Mutations of an antibody Fv against a DUF2249 domain-containing protein

A tryptophan on a β-strand is the most distinctive residue of the site studied here, on a DUF2249 domain-containing protein from Arenimonas. The target sequence, which may be one domain of that protein, is: MDELTDNTLDLRQLPAPEPLTQSLAAIEALAAGAVLRLLTPMRPLPLLQALKERRLGYSVSDHEGGGCAVTVWIEDGPSGA

The binder is an antibody Fv, with this starting sequence: VH: QVQLTESGPGLVAPSQSLSITCTVSGFSLTSYDVHWVRQPPGKGLEWLVVIRGGGSPYYNSALKSRLSISKDNSKSQVFLKMNSLQTDDTAMYYCARLHNSAYWGQGTTLTVSS VL: DIELTQSPATLSVTPGDSVSLSCRASQSRGPKRHWYQQKSHESPRLLIKYIEVKMSGIPSRFSGSGSGTDFTLSINSVETEDFGMYFCQQNPRGLLTFGGGTKLEIK

Co-folded model of the target and the binder:
């Protein structure tokens, strides 16, 4: 079974620059059909710019437990796009 | 534009087999998964099966012994077969492309009755 | 197999009320948790994907949240067009599970 890997990475307790470094590594590894949820200590402007440049789907919201939740996906189809 | 359309026999006797077809347009079956979901009258949604773009099927474990799915990529058609029908298999049957966006067919009704 | 338990089964409300619909999974799974609306004689409509991401065209009164095994659909100030069935759905490893549904009806 080809798995759709579902990840939530909580980066809120990491010292700078680790939240950005790990976020960029995670989006680089994102496979078609997968979705990634990143909990960041604050609104991660450099990450958001990188997401736009890569034309990835994303959404940002305030997280109830503090910081931001950034959800990332690939816009084109899950199994072969 | 993405469309999915189900077609099936409407009425089938108990113990017989169901064959229903999902015809798709606006996307390639090699690029996207297609799901089958059913809904008995007045009840909730029950997922049945997915066929992946690459052709691999994955079935609801409770129904796996009675289900089979296949597709013809060149005809843009997905085929669902269900054996040993019982009256409680009466439902609306949907095919759907479910990922970042959800596209559902309008459904086809199956009634299992003598 | 993962079960999704929706509660309550029915919400009877007056337009203008605010409500929360709850969905609990038997096991915590990643962010592929979604909410569908289904009105009478229609196919389901995806409202919210990935716990909190509203689909295009969905009114601001709808919001999603969740952590661990629980996720919630909130409707702030219900409108008459919102009455119908709501289903939560989880998609672990490409296999789908639907909750049993919550009927939102006029009081």
């Amino acid at each position: 079974m080809d798995e759709l890997t579902d990840n939530t990475l909580d980066l809120r307790q990491l010292p700078a620059p680790e939240p950005l470094t790990q976020s960029l590594a995670a989006i680089e590894a994102l496979a078609a059909g997968a979705v990634l949820r990143l909990l960041t200590p604050m609104r991660p402007l450099p990450l958001l710019q990188a997401l736009k440049e890569r034309r990835l789907g994303y959404s940002v919201s305030d997280h109830e437990g503090g910081g931001c939740a950034v959800t990332v996906w690939i816009e084109d189809g899950p199994s072969g796009a | 534009q993405v469309q999915l359309t189900e077609s099936g026999p409407g009425l089938v006797a108990p113990s017989q087999s169901l064959s229903i077809t999902c015809t798709v347009s606006g996307f390639s079956l090699t690029s996207y998964d297609v799901h089958w979901v059913r809904q008995p009258p007045g009840k909730g949604l029950e997922w049945l099966v997915v066929i992946r773009g690459g052709g691999s099927p994955y079935y609801n474990s409770a129904l796996k012994s009675r289900l089979s799915i296949s597709k013809d990529n060149s005809k843009s058609q997905v085929f669902l077969k269900m054996n040993s029908l019982q009256t409680d298999d009466t439902a609306m049957y949907y095919c759907a492309r479910l990922h970042n966006s959800a596209y559902w067919g309008q459904g086809t009704t199956l009634t299992v009755s003598s | 197999d993962i079960e999704l338990t929706q509660s309550p089964a029915t919400l009877s409300v007056t337009p203008g009320d605010s409500v929360s619909l709850s969905c609990r999974a038997s096991q915590s799974r990643g962010p592929k948790r979604h909410w569908y609306q289904q009105k009478s004689h229609e196919s389901p409509r995806l409202l919210i994907k990935y716990i909190e991401v509203k689909m295009s065209g969905i009114p601001s009164r709808f919001s999603g949240s969740g952590s661990g095994t629980d996720f919630t659909l909130s409707i702030n100030s219900v409108e008459t067009e919102d009455f119908g069935m709501y289903f939560c759905q989880q998609n672990p490893r490409g296999l789908l599970t639907f909750g049993g549904g919550t009927k939102l009806e006029i009081k």

Binding has not been measured, and every structure and outcome described here is a computational prediction. Residues are numbered sequentially along each chain, not by an antibody scheme. Binder residues carry the prefix VH or VL, and residues without a prefix belong to the target.

In the starting model, the tryptophan, W73, is contacted by VL K49, VL Y50, VL V53 and VH N100. Nearby on the target's strands lie V35, R37, S59, S61 and T71. The light chain also reaches D6 near the N-terminus, while the heavy chain mainly meets the C-terminal loop that runs from I74 through S79. Each round tests a mutation against the parent, meaning the best design up to that point.

In round 1, VL P31K is far inferior to the parent by the score. The proline, in CDR-L1, packs against D6, V35 and R37, whereas the lysine variant cannot be placed on the target with confidence. A plausible cause is that lysine brings a positive charge close to R37 and suits the nonpolar V35 poorly.

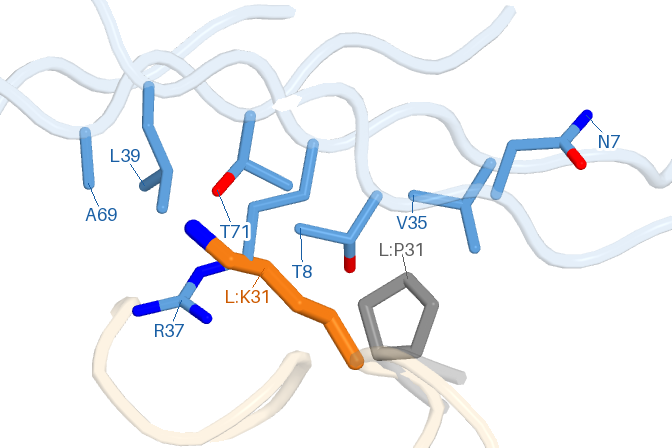
VL P31K overlaid on the parent's pose near V35, R37 and T71, with the old side chain in gray, the new one in orange and target residues in blue. In every panel, a dashed line is a polar contact in that particular model; a bond that most other predictions lack is treated as absent in the text.

Round 2 tests VL Y50N, which is also far inferior by the score. This CDR-L2 tyrosine lies against V35, T71 and W73, and with asparagine in its place no reliable binding geometry emerges. A small polar amide probably cannot cover the largely nonpolar surface that the ring covers.

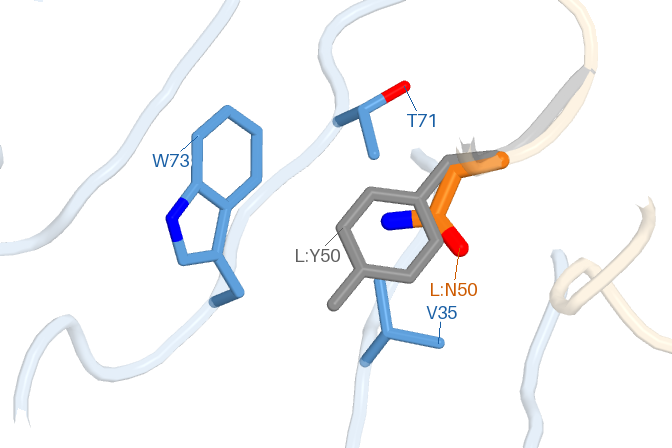
VL Y50N overlaid on the parent's pose, with V35, T71 and W73.

VL Y50T, in round 3, scores far below the parent. The position of the Fv is again uncertain, so no new contacts can be assigned. Threonine keeps a hydroxyl and offers a methyl group, but it is likely too short to span V35, T71 and W73.

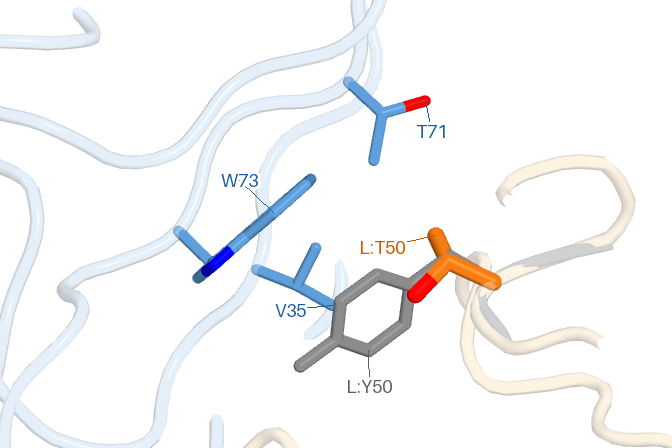
VL Y50T superimposed on the parent's pose beside V35, T71 and W73.

Round 4 introduces VH S31K and leaves the score about level. The CDR-H1 serine only grazes G80 and A81, and the lysine makes similarly faint contact with G77, P78 and S79. Neither side chain gains much hold on the target's tail.

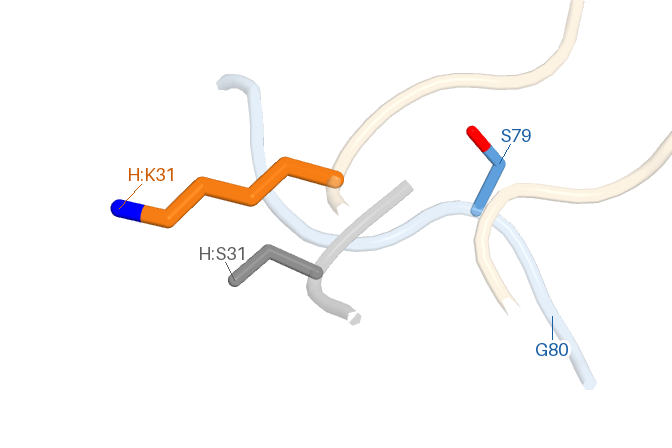
VH S31K with S79 and G80 of the target.

In round 5, VL Y50F is comparable to the parent by the score. Phenylalanine preserves the packing against V35, T71 and W73 while lacking only the hydroxyl. Taken with the asparagine and threonine variants, this suggests that the aromatic ring does the work. With no gain, the parent keeps its tyrosine.

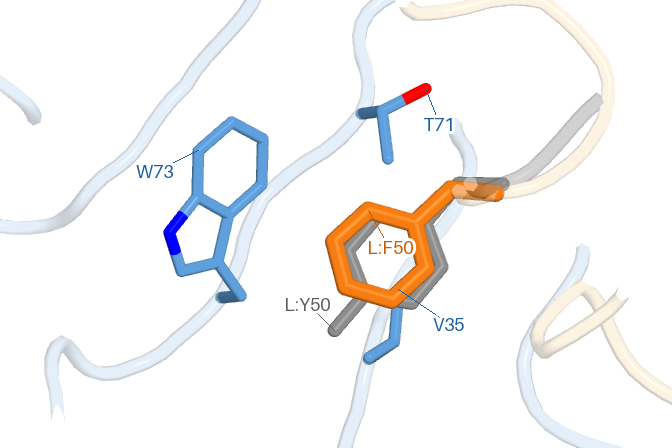
VL Y50F alongside V35, T71 and W73.

The round 6 mutation, VL K49N, proves far inferior by the score. Although it is a framework residue, VL K49 packs against W73, and the asparagine variant yields no dependable model of the complex. Lysine can lay its long methylene chain along an indole ring and its charge can interact with the ring face. Asparagine has neither the reach nor the charge, which may explain the loss.

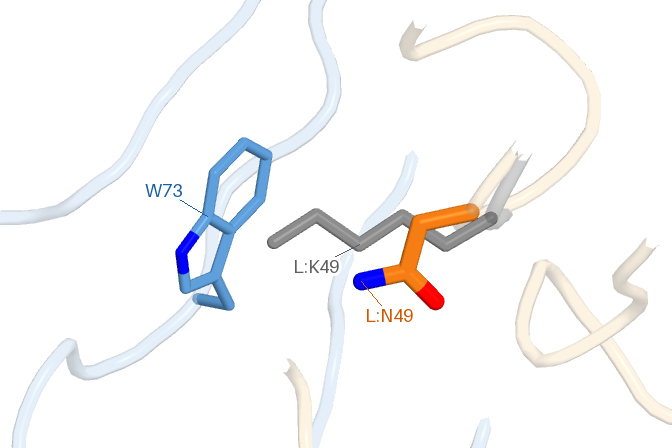
VL K49N overlaid on the parent's pose next to W73.

Round 7 makes VL R93S, with little effect on the score. The CDR-L3 arginine brushes M1, E3 and L4. The serine packs against L4, and VL K32 gains a salt bridge with E3. These new contacts bring no net advantage, and the arginine stays.

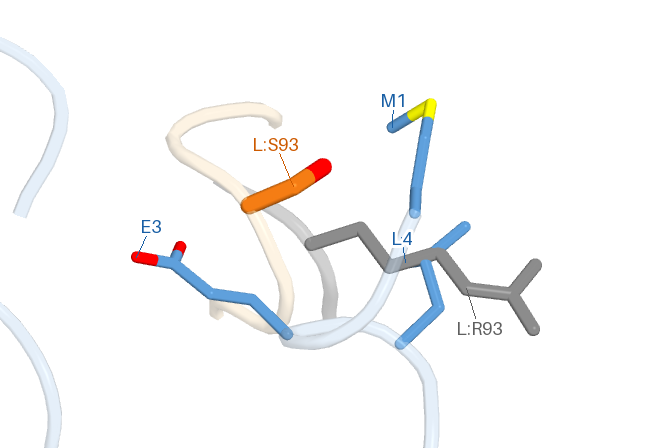
VL R93S with M1, E3 and L4.

By the score, VH Y32D in round 8 is inferior to the parent. The CDR-H1 tyrosine hydrogen-bonds to the backbone of G77, while the aspartate variant has no well-defined placement. The shorter side chain probably cannot make that bond, and its negative charge may be unwelcome near D76.

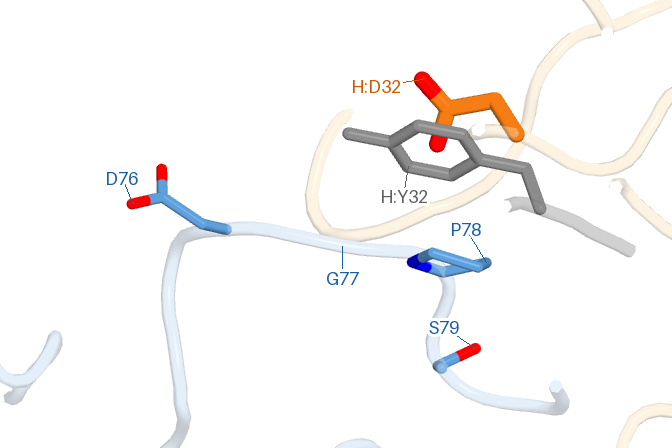
VH Y32D with D76, G77, P78 and S79.

VH S31N, in round 9, roughly ties with the parent. The serine's slight contact with G80 and A81 gives way to an asparagine with no persistent target contact. As with lysine, the position appears too peripheral to matter much. The starting design remains the parent.

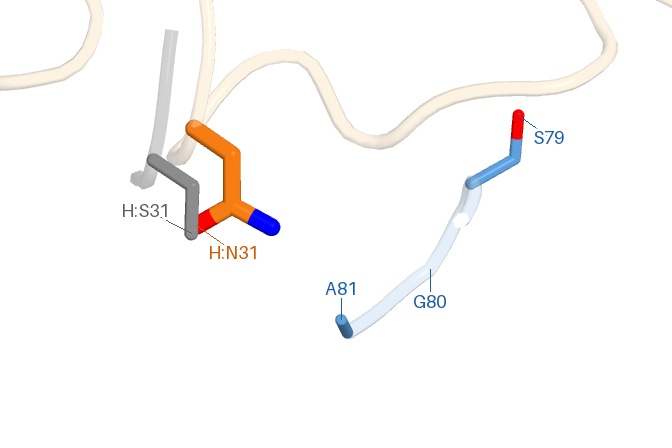
VH S31N with S79, G80 and A81.

In round 10, VL E52D is superior by the score. Both glutamate and aspartate at this CDR-L2 position form a salt bridge with R37 and a hydrogen bond to S61, so the contacts alone do not explain the gain. The Fv does shift on the target, and a carboxylate held one methylene closer to the backbone may allow a better overall fit. The mutation is carried into the new parent.

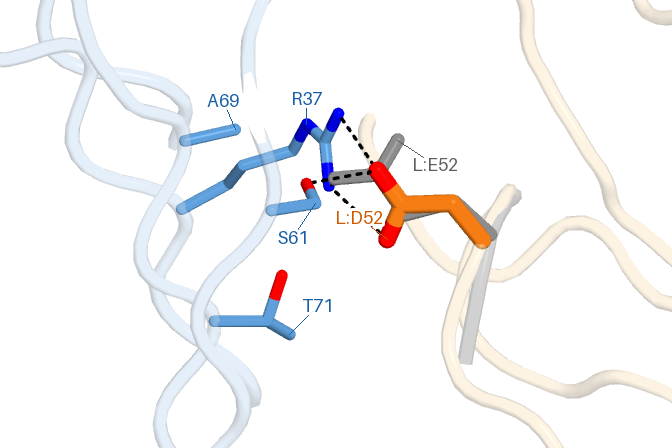
VL E52D with R37, S61, A69 and T71.

Round 11 tests VL P31L, which is far superior to that parent by the score. Proline packs against D6, V35 and R37, whereas leucine packs against V35, L36 and R37 and makes a backbone hydrogen bond to D6. Unlike proline, leucine has a backbone NH available as a donor, and its branched side chain suits the nonpolar surface of this strand. Lysine also has that NH yet scored poorly in round 1, albeit on the earlier parent, so the nonpolar side chain is probably important. The Fv shifts again, and VL I51 loses its packing against R37. The parent now carries both VL E52D and VL P31L.

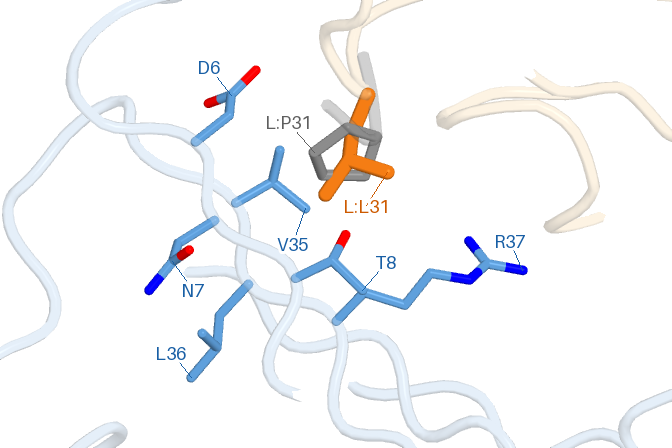
VL P31L with D6, V35, L36 and R37.

With VH G54T in round 12, the score is essentially unchanged. Neither glycine nor threonine at this CDR-H2 position keeps a contact with the target, and the mutation is not retained.

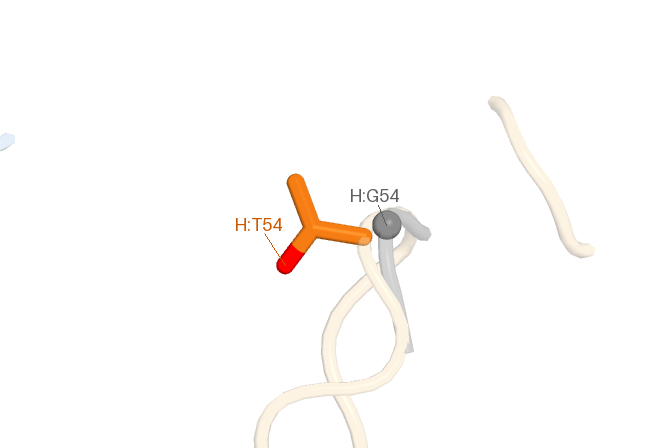
VH G54T, with the parent laid onto the new pose and no target residue near enough to be drawn.

Round 13 repeats VL Y50T on the current parent, and the variant is far inferior by the score. This time its contacts can be read. Threonine still packs against T71 and makes a backbone hydrogen bond to R37, but the tyrosine's contacts with V35 and W73 are gone, and VL L31 no longer packs against L36. The added hydrogen bond apparently cannot make up for the missing ring.

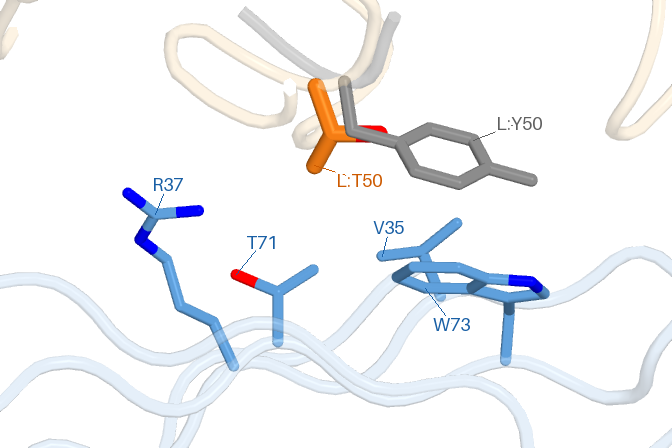
VL Y50T with V35, R37, T71 and W73.

In round 14, VH H99S scores on a par with the parent. The CDR-H3 histidine, which met G77 and P78 in the starting model, now packs against D76 and hydrogen-bonds to it. Serine keeps the hydrogen bond without the packing, suggesting that a small polar group suffices. The histidine is retained.

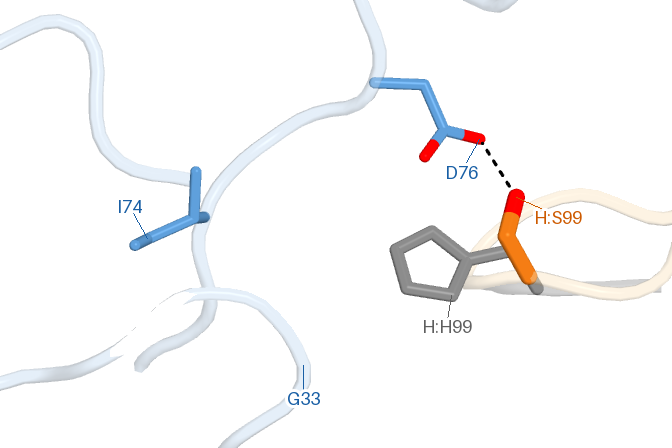
VH H99S with G33, I74 and D76.

VL G30E, in round 15, is neither clearly superior nor inferior by the score. The CDR-L1 glycine makes only marginal contact with D6, and the glutamate places a like charge close to it. The expected repulsion has no evident cost, perhaps because the side chain can remain solvated. The parent is unchanged.

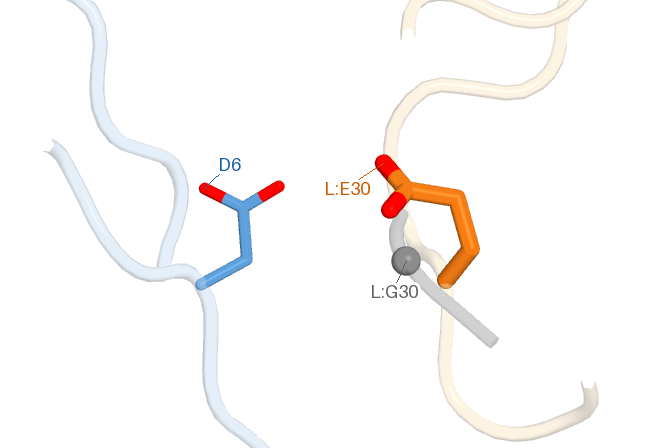
VL G30E with D6 of the target.

The best design overall is the round 11 variant, carrying VL E52D and VL P31L. It is far superior to the starting design by the score, and its interface is predicted with moderate confidence. Its sequence is: VH: QVQLTESGPGLVAPSQSLSITCTVSGFSLTSYDVHWVRQPPGKGLEWLVVIRGGGSPYYNSALKSRLSISKDNSKSQVFLKMNSLQTDDTAMYYCARLHNSAYWGQGTTLTVSS VL: DIELTQSPATLSVTPGDSVSLSCRASQSRGLKRHWYQQKSHESPRLLIKYIDVKMSGIPSRFSGSGSGTDFTLSINSVETEDFGMYFCQQNPRGLLTFGGGTKLEIK

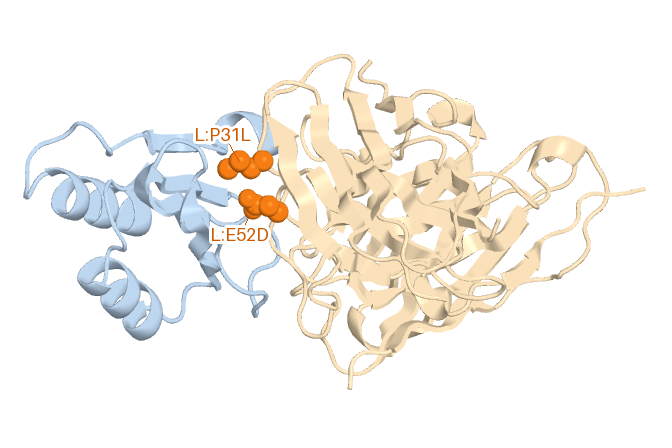
The whole final complex, with the target in pale blue, the binder in pale orange and the side chains that differ from the start as orange spheres.

Against this target, the predictions favor a binder that covers the strand surface around W73 and V35 and meets the surrounding charges with complementary groups. VL position 50 calls for an aromatic ring, either tyrosine or phenylalanine, across V35, T71 and W73, and VL position 49 favors lysine against W73. Leucine is the best residue tried at VL position 31, along V35, L36 and R37. At VL position 52, aspartate is preferred to glutamate for the salt bridge with R37, which persists in the final model although the hydrogen bond to S61 is no longer evident. On the heavy chain, VH Y32 packs against D76 and hydrogen-bonds to the G77 backbone, while VH position 99 accepts histidine or serine as a partner for D76.

Other modelled contacts were not tested by mutation: VL K32 and VH R97 form salt bridges with D6 and D76 respectively, VL V53 packs against S59, T71 and W73, and VH N100 packs against W73 and hydrogen-bonds to D76 and the I74 backbone. VH positions 31 and 54 and VL positions 30 and 93 tolerate the substitutions tried but gain nothing from them. The predictions disfavor small polar residues at VL positions 49 and 50, lysine at VL position 31 near R37, and aspartate at VH position 32 near D76.